Biochemist: A cysteine sits amid the arginines of this site, on a strand of our target, a DUF6917 domain-containing protein from the Terrabacteria group.

The target reads: MNFEEDGAKRAVSGTLVKVLLHRREQRGMSLEPHASRCVRRGEIHELVTTDHEDTSPGARIDRVGFLGFAEIGCAGVIDRGDELWIGATLLGTVLGFDACHFPNHYNILIQAEKPVTGADLRLEPEMPVTFAPALLPAN

The starting 73-residue minibinder reads: SQTEYLLVRLEEALLAIIEDFENGIYDKTTRKVIRMFLEIYEYVKDNPIAIAFLKELEKVLKKNGLSVEDFVN

Predicted structure:
């Protein structure tokens, strides 16, 4: 895709509807092979941080911190590598998705330096959530 | 099953496309979602539910001056 010709894809906005405080060391999530997910307004999905980096299909994700549930505010696409912002804070980048709650919602896995919870960050319901395309590689 | 999972993914894409057009939006992201729909469709094209989703996409595209052929390749 010619990035300059089309510009950046549209960001996905939403709001935090529930804050979570759980942390797990052996959660046993399985990374879906797909690097992208289509979403539309009104979908509610779980946000989960991890320090895992393995993007192999089916990669086991054990170390997790739960941020909360976000309600999606517009149609769009969430891609691996997108930045997750809550309020003015960059939480990390999308690693991928886990479908353990299929078909109701998916876990959106966020790669961060360490697993953090919504309570750790003192998140509150109604905080804005943004999945923004990363225009430049993080190095 | 893999089929059920792909049908859910197909419906998610369809609904996102419909929402964009209802809001008067047709941009790079809309086109990406349409292409994602068509890629997933190839794996479930014998399924009657998938066929119904494609027919709905065709209607939405036609109402907006487009066709599936604009996104194939």
């Amino acid at each position: 895709m010619n990035f300059e010709e089309d510009g950046a894809k549209r960001a996905v906005s939403g709001t935090l509807v529930k804050v979570l405080l759980h942390r797990r060391e052996q959660r046993g999530m399985s990374l879906e092979p797909h690097a992208s997910r289509c979403v539309r307004r009104g979908e509610i999905h779980e946000l989960v941080t991890t320090d895992h980096e393995d993007t192999s299909p089916g990669a086991r994700i054990d170390r997790v911190g739960f941020l909360g549930f976000a309600e999606i505010g517009c149609a769009g696409v969430i891609d691996r590598g997108d930045e997750l912002w809550i309020g003015a804070t960059l939480l990390g980048t999308v690693l991928g998705f886990d479908a353990c709650h299929f078909p109701n919602h998916y876990n959106i896995l966020i790669q961060a330096e360490k697993p953090v919870t919504g309570a750790d960050l003192r998140l509150e319901p109604e905080m804005p959530v943004t999945f923004a395309p990363a225009l430049l590689p993080a190095n | 099953s893999q089929t059920e999972y792909l049908l859910v993914r197909l419906e998610e894409a369809l609904l996102a496309i419909i929402e964009d057009f209802e809001n008067g939006i047709y941009d790079k992201t809309t086109r990406k979602v349409i292409r994602m729909f068509l890629e997933i469709y190839e794996y479930v094209k014998d399924n009657p539910i998938a066929i119904a989703f494609l027919k709905e996409l065709e209607k939405v595209l036609k109402k907006n001056g487009l066709s599936v052929e604009d996104f194939v390749n």

What do we have to go on?

Structural biologist: Every structure and every effect on binding here is computed, not measured. The binder's first two helices lie across that cysteine, the target's Cys38.

Biochemist: Binder Ala13, in helix 1, rests against it. Should Ala13 to Leu bind worse than the starting design?

Structural biologist: Yes, it is predicted to bind far worse, with no reliable pose. Leucine probably needs more room than the cysteine leaves.

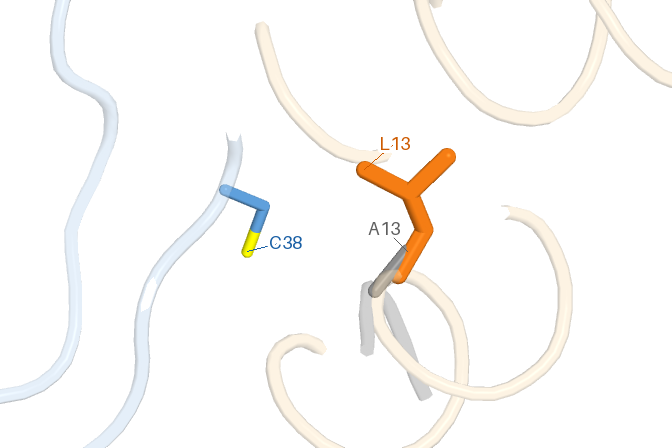
Ala13 to Leu beside target Cys38, with the old side chain gray, the new one orange and the target blue. In every panel, a dashed line is a polar contact in that particular model; the discussion ignores those that don't recur across predictions.

Biochemist: Arg9 touches target His34 and hydrogen-bonds to the Ser36 backbone, while Asp27, in a binder loop, pairs with target Arg10. What affinity change is expected for Arg9 to Tyr with Asp27 to Gln?

Structural biologist: A large decrease is expected. No dependable complex emerges, so either the bulky ring or the lost salt bridge could be responsible.

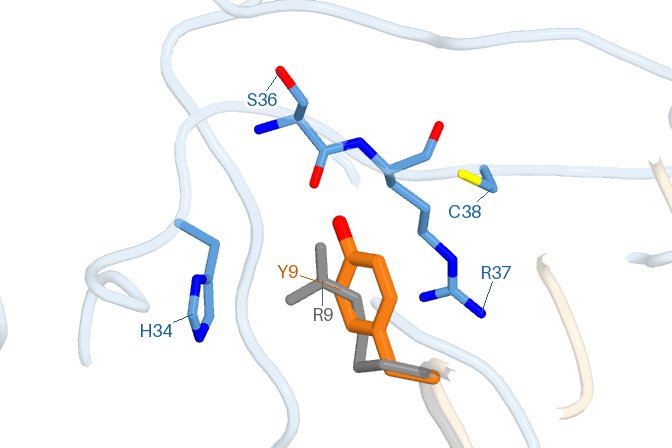
Arg9 to Tyr, laid onto the earlier pose near target His34, Ser36 and Arg37.

Biochemist: Glu19 hydrogen-bonds to the target backbone at Arg41 and Ala75, and Asp20 pairs with target Arg10. Judge Glu19 to Val with Asp20 to Gln: does binding drop?

Structural biologist: Yes, predicted binding drops sharply, and the placement is uncertain. Removing two acids plausibly weakens helix 1's hold on an arginine-rich patch.

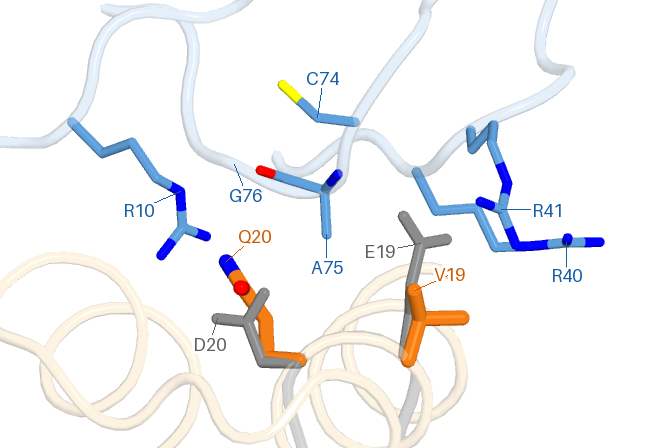
Glu19 to Val and Asp20 to Gln, overlaid on the earlier pose near target Arg10, Arg41 and Ala75.

Biochemist: Tyr5 hydrogen-bonds to target Glu32 and leans on Phe102; binder Arg31 has no steady partner. Should Tyr5 to Asn with Arg31 to Phe bind worse?

Structural biologist: Yes, much worse in the prediction. Asparagine may be too small to replace the ring's packing, though there is no trustworthy pose to check.

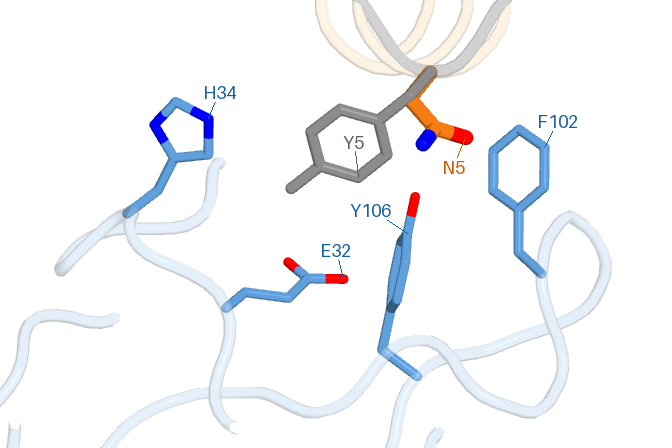
Tyr5 to Asn, placed on the earlier pose near target Glu32, His34 and Phe102.

Biochemist: Take Glu4 to Leu, Glu19 to Trp and Lys32 to Gln. Glu4 grazes target Phe102, Glu19 makes those backbone bonds, and Lys32 touches target Val77 and pairs with Asp79, close to the like-charged Lys9. How should affinity change?

Structural biologist: It is predicted to fall steeply, with no settled pose. Two polar anchors go at once, a likely cost, but no swap is isolated.

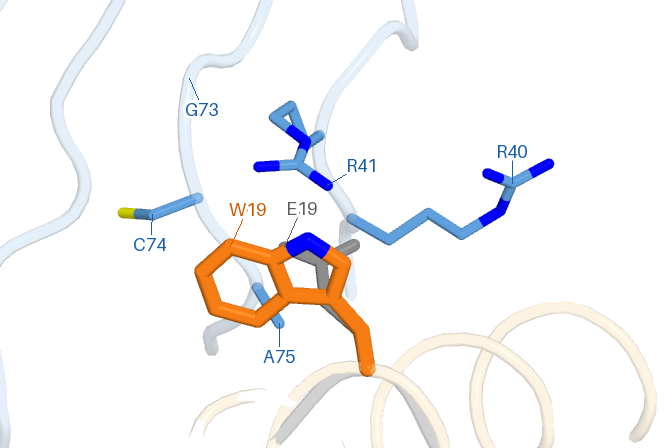
Glu19 to Trp, laid onto the earlier pose near target Arg40, Arg41 and Ala75.

Biochemist: Now judge Lys32 to Arg, at that same spot in helix 2, with Glu56 to Lys in helix 3, which lacks steady target contact. Does binding drop?

Structural biologist: No, predicted binding climbs, and both swaps enter the running best. Arg32 keeps the salt bridge to target Asp79 and adds a hydrogen bond to Ser36, though Lys9 stays close. Binder Tyr5 and Lys28 gain hydrogen bonds too. Lys56 finds no partner, so arginine's broader bonding head is the likelier cause.

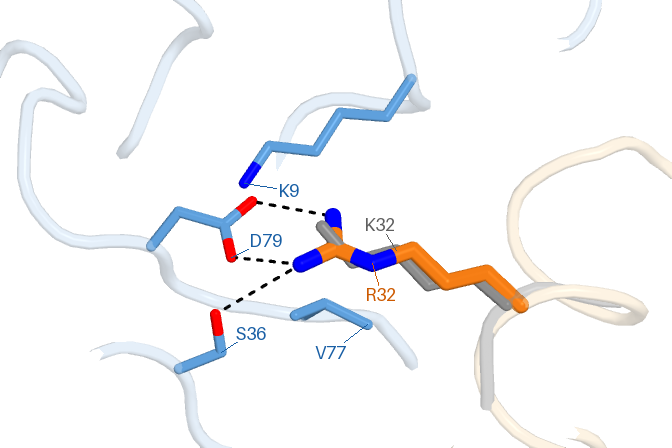
Lys32 to Arg among target Lys9, Ser36, Val77 and Asp79.

Biochemist: Tyr5 now bonds to target His34, Leu15 lies against target Arg40, and Lys28 bonds to the target backbone from Glu5 to Gly7. Should Tyr5 to Trp, Leu15 to Asp and Lys28 to Thr bind worse than the running best?

Structural biologist: Yes, far worse by computation. Three separate contacts change, and without a credible pose I cannot apportion the loss.

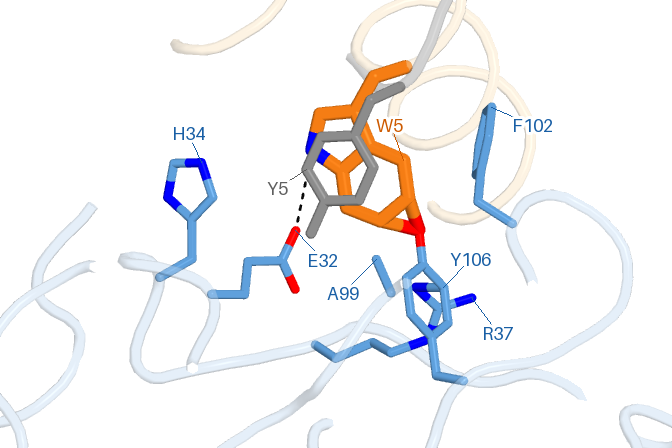
Tyr5 to Trp near target Glu32, His34 and Phe102.

Biochemist: What is expected from Lys28 to Arg with Arg32 to Val, replacing the residues that hold that target loop and Asp79?

Structural biologist: A large decrease in predicted affinity. Arg28 only brushes the loop, Val32 has no steady contact, and Tyr5 loses its bond to target His34. Short, uncharged valine presumably cannot replace arginine's links.

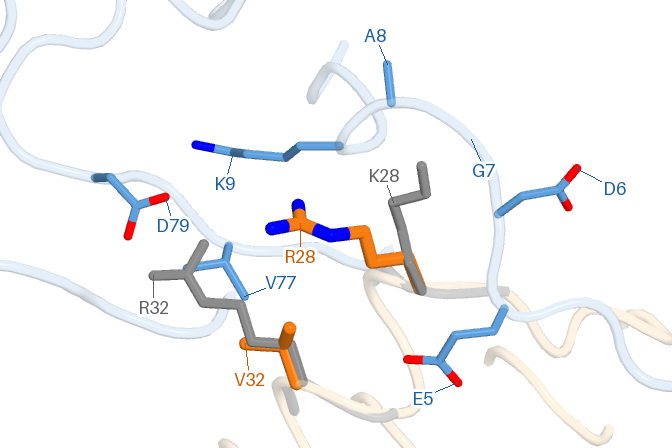
Lys28 to Arg and Arg32 to Val near target Glu5, Gly7, Lys9 and Asp79.

Biochemist: Thr29 bonds to the target's Arg10 backbone, and Met36 covers target Cys38 and Val77. Does binding drop with Thr29 to Gln and Met36 to Leu?

Structural biologist: Yes, modelled binding drops heavily. Gln29 keeps the backbone bond and packs more widely, but Leu36 hardly reaches the cysteine, and Tyr5 loses its bond to target His34. Methionine's long, flexible chain may suit this nonpolar patch better.

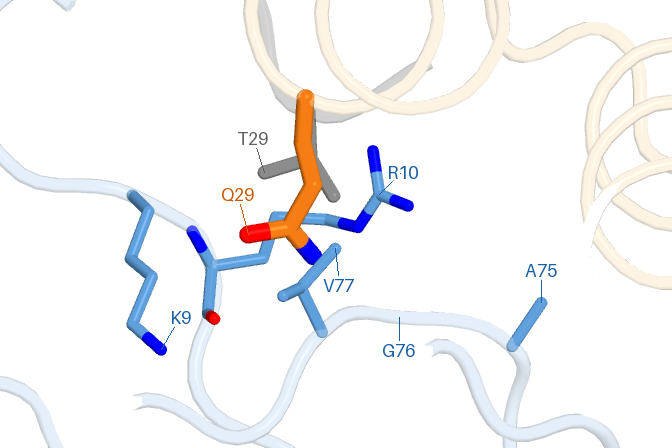
Thr29 to Gln beside target Lys9, Arg10, Gly76 and Val77.

Biochemist: Arg32 pairs with target Asp79, and Arg35 with target Glu5. Should the variant with Arg32 to His and Arg35 to Leu bind worse?

Structural biologist: Yes, it is predicted to be far weaker, with no convincing placement. Helix 2 probably misses the positive charge facing those acids.

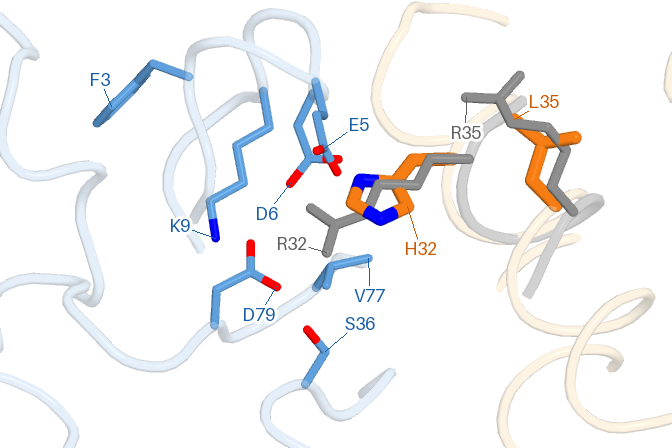
Arg32 to His and Arg35 to Leu near target Glu5, Ser36 and Asp79.

Biochemist: Consider Gln2 to Glu, Glu11 to Arg and Leu15 to Gly. Only Leu15 has a steady contact, with target Arg40. What is the expected affinity change?

Structural biologist: A predicted increase, so all three join the running best. Glu2 and Arg11 have no steady partners, and Gly15 scarcely meets target Arg40, which now forms a salt bridge with binder Glu19. Removing leucine may allow that pairing, outweighing contacts lost by binder Tyr5 and Thr29, but the swaps come together.

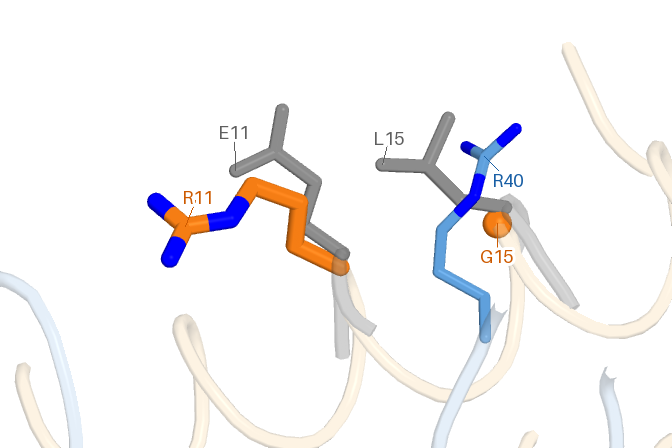
Leu15 to Gly and Glu11 to Arg with target Arg40.

Biochemist: Lys28 now rests on target Asp6 and Gly7. Judge Lys28 to Ala: does binding drop?

Structural biologist: No, predicted binding holds about steady, and the running best keeps lysine. Alanine touches the same two residues, suggesting that length and charge matter little here.

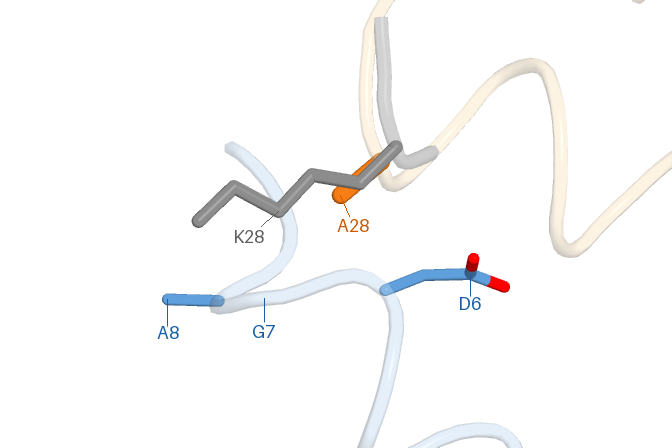
Lys28 to Ala beside target Asp6, Gly7 and Ala8.

Biochemist: Asp20 and Arg32 still pair with target Arg10 and Asp79, while Arg35 only skims target Glu5. Should Asp20 to Glu, Arg32 to Phe and Arg35 to Leu bind worse?

Structural biologist: Yes, far worse, as modelled. Glu20 keeps its salt bridge, Phe32 meets target Met1, Phe3 and Val77, and Leu35 also touches that methionine. The greasy contacts apparently fail to repay Arg32's lost polar bonds.

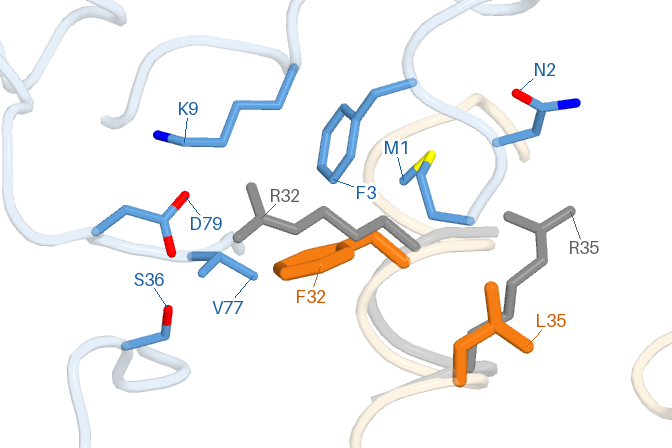
Arg32 to Phe and Arg35 to Leu near target Met1, Phe3, Val77 and Asp79.

Biochemist: Glu12 pairs with target Arg37, Gly15 grazes target Arg40, and Thr29 holds the target's Arg10 backbone. What is expected for Glu12 to Arg, Gly15 to Glu and Thr29 to Ser?

Structural biologist: A large loss of computed affinity. Ser29 keeps the bond and Glu15 leans on target Arg40, but Arg12 trades the salt bridge for a bond to the target's Pro103 backbone, and nearby helix 1 contacts shift. I suspect the charge reversal.

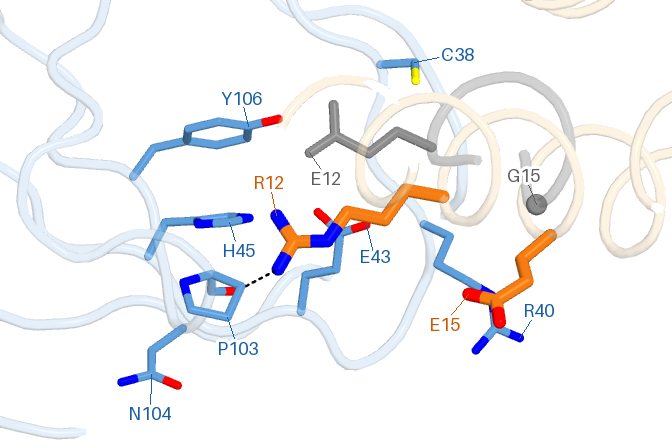
Glu12 to Arg and Gly15 to Glu near target Cys38, Arg40 and Pro103.

Biochemist: Arg9 now hydrogen-bonds to target His34 and the Ser36 backbone. Does binding drop with Arg9 to Leu alone?

Structural biologist: No, predicted binding rises, and the running best takes the swap. Leu9 nestles against target His34 and Arg37, while binder Tyr5 gains contact with target Pro33 and a bond to the His34 backbone. Leucine probably supplies packing without putting positive charge beside an arginine.

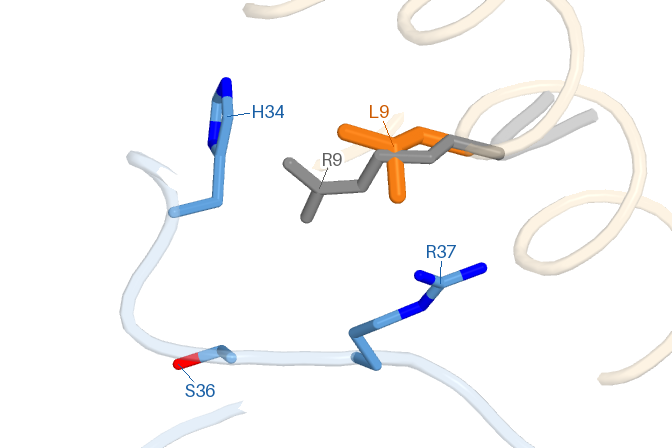
Arg9 to Leu beside target His34, Ser36 and Arg37.

Biochemist: Ala16 lightly touches target Cys38, Val39 and Ala75, Asp27 pairs with target Arg10, and Lys28 bonds to the target backbone at Asp6 and Gly7. Should Ala16 to Leu, Asp27 to Pro and Lys28 to Gln bind worse?

Structural biologist: Yes, the prediction is much worse, with no reliable arrangement. Since position 28 tolerates alanine, crowding at 16 or proline replacing the loop's acid seems likelier to blame.

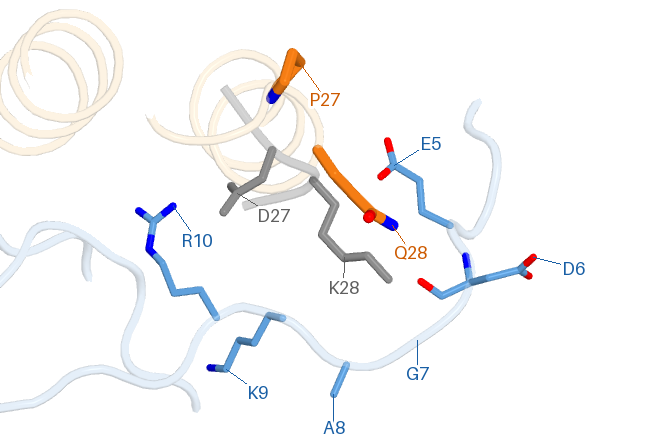
Lys28 to Gln and Asp27 to Pro, overlaid on the earlier pose near target Asp6, Gly7 and Arg10.

Biochemist: Which design comes out best overall?

Structural biologist: The one carrying Gln2 to Glu, Arg9 to Leu, Glu11 to Arg, Leu15 to Gly, Lys32 to Arg and Glu56 to Lys. It is predicted to bind far better than the start, with a confidently modelled interface.

Its sequence is: SETEYLLVLLREALGAIIEDFENGIYDKTTRRVIRMFLEIYEYVKDNPIAIAFLKKLEKVLKKNGLSVEDFVN

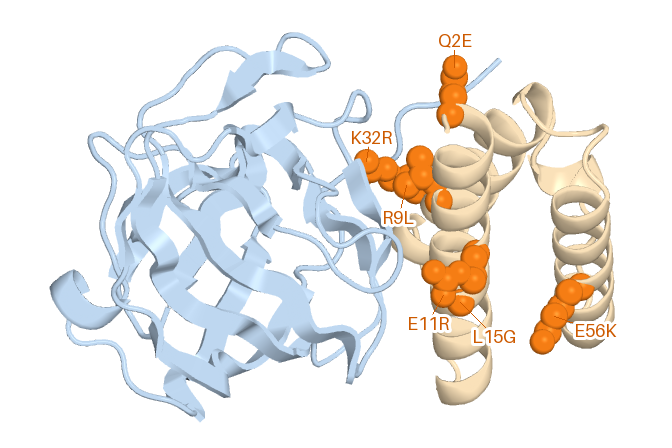
The whole final complex, with the target pale blue, the binder pale orange and side chains that differ from the start as orange spheres.

Biochemist: So what does this target want from a binder?

Structural biologist: The predictions favor a snug nonpolar center over the target's Cys38, formed by binder Ala13, Val33 and Met36. Around it, they favor acids facing the target's arginines: Glu12 for Arg37, Glu19 for Arg40, and Asp20 and Asp27 for Arg10, perhaps helped by a tiny residue at binder position 15. Binder Tyr5 and Leu9 suit the surface around target His34, with binder Val8 against target Phe102. On helix 2, Thr29 holds the target's Arg10 backbone, Arg32 links target Ser36 and Asp79, and position 28 can be small.

The clearest thing to avoid is bulk at binder position 13. With less certainty, because those swaps come in groups, the predictions also disfavor removing or reversing the interface acids, replacing Tyr5, enlarging Ala16, shortening Met36, or giving up the positive charge at 32.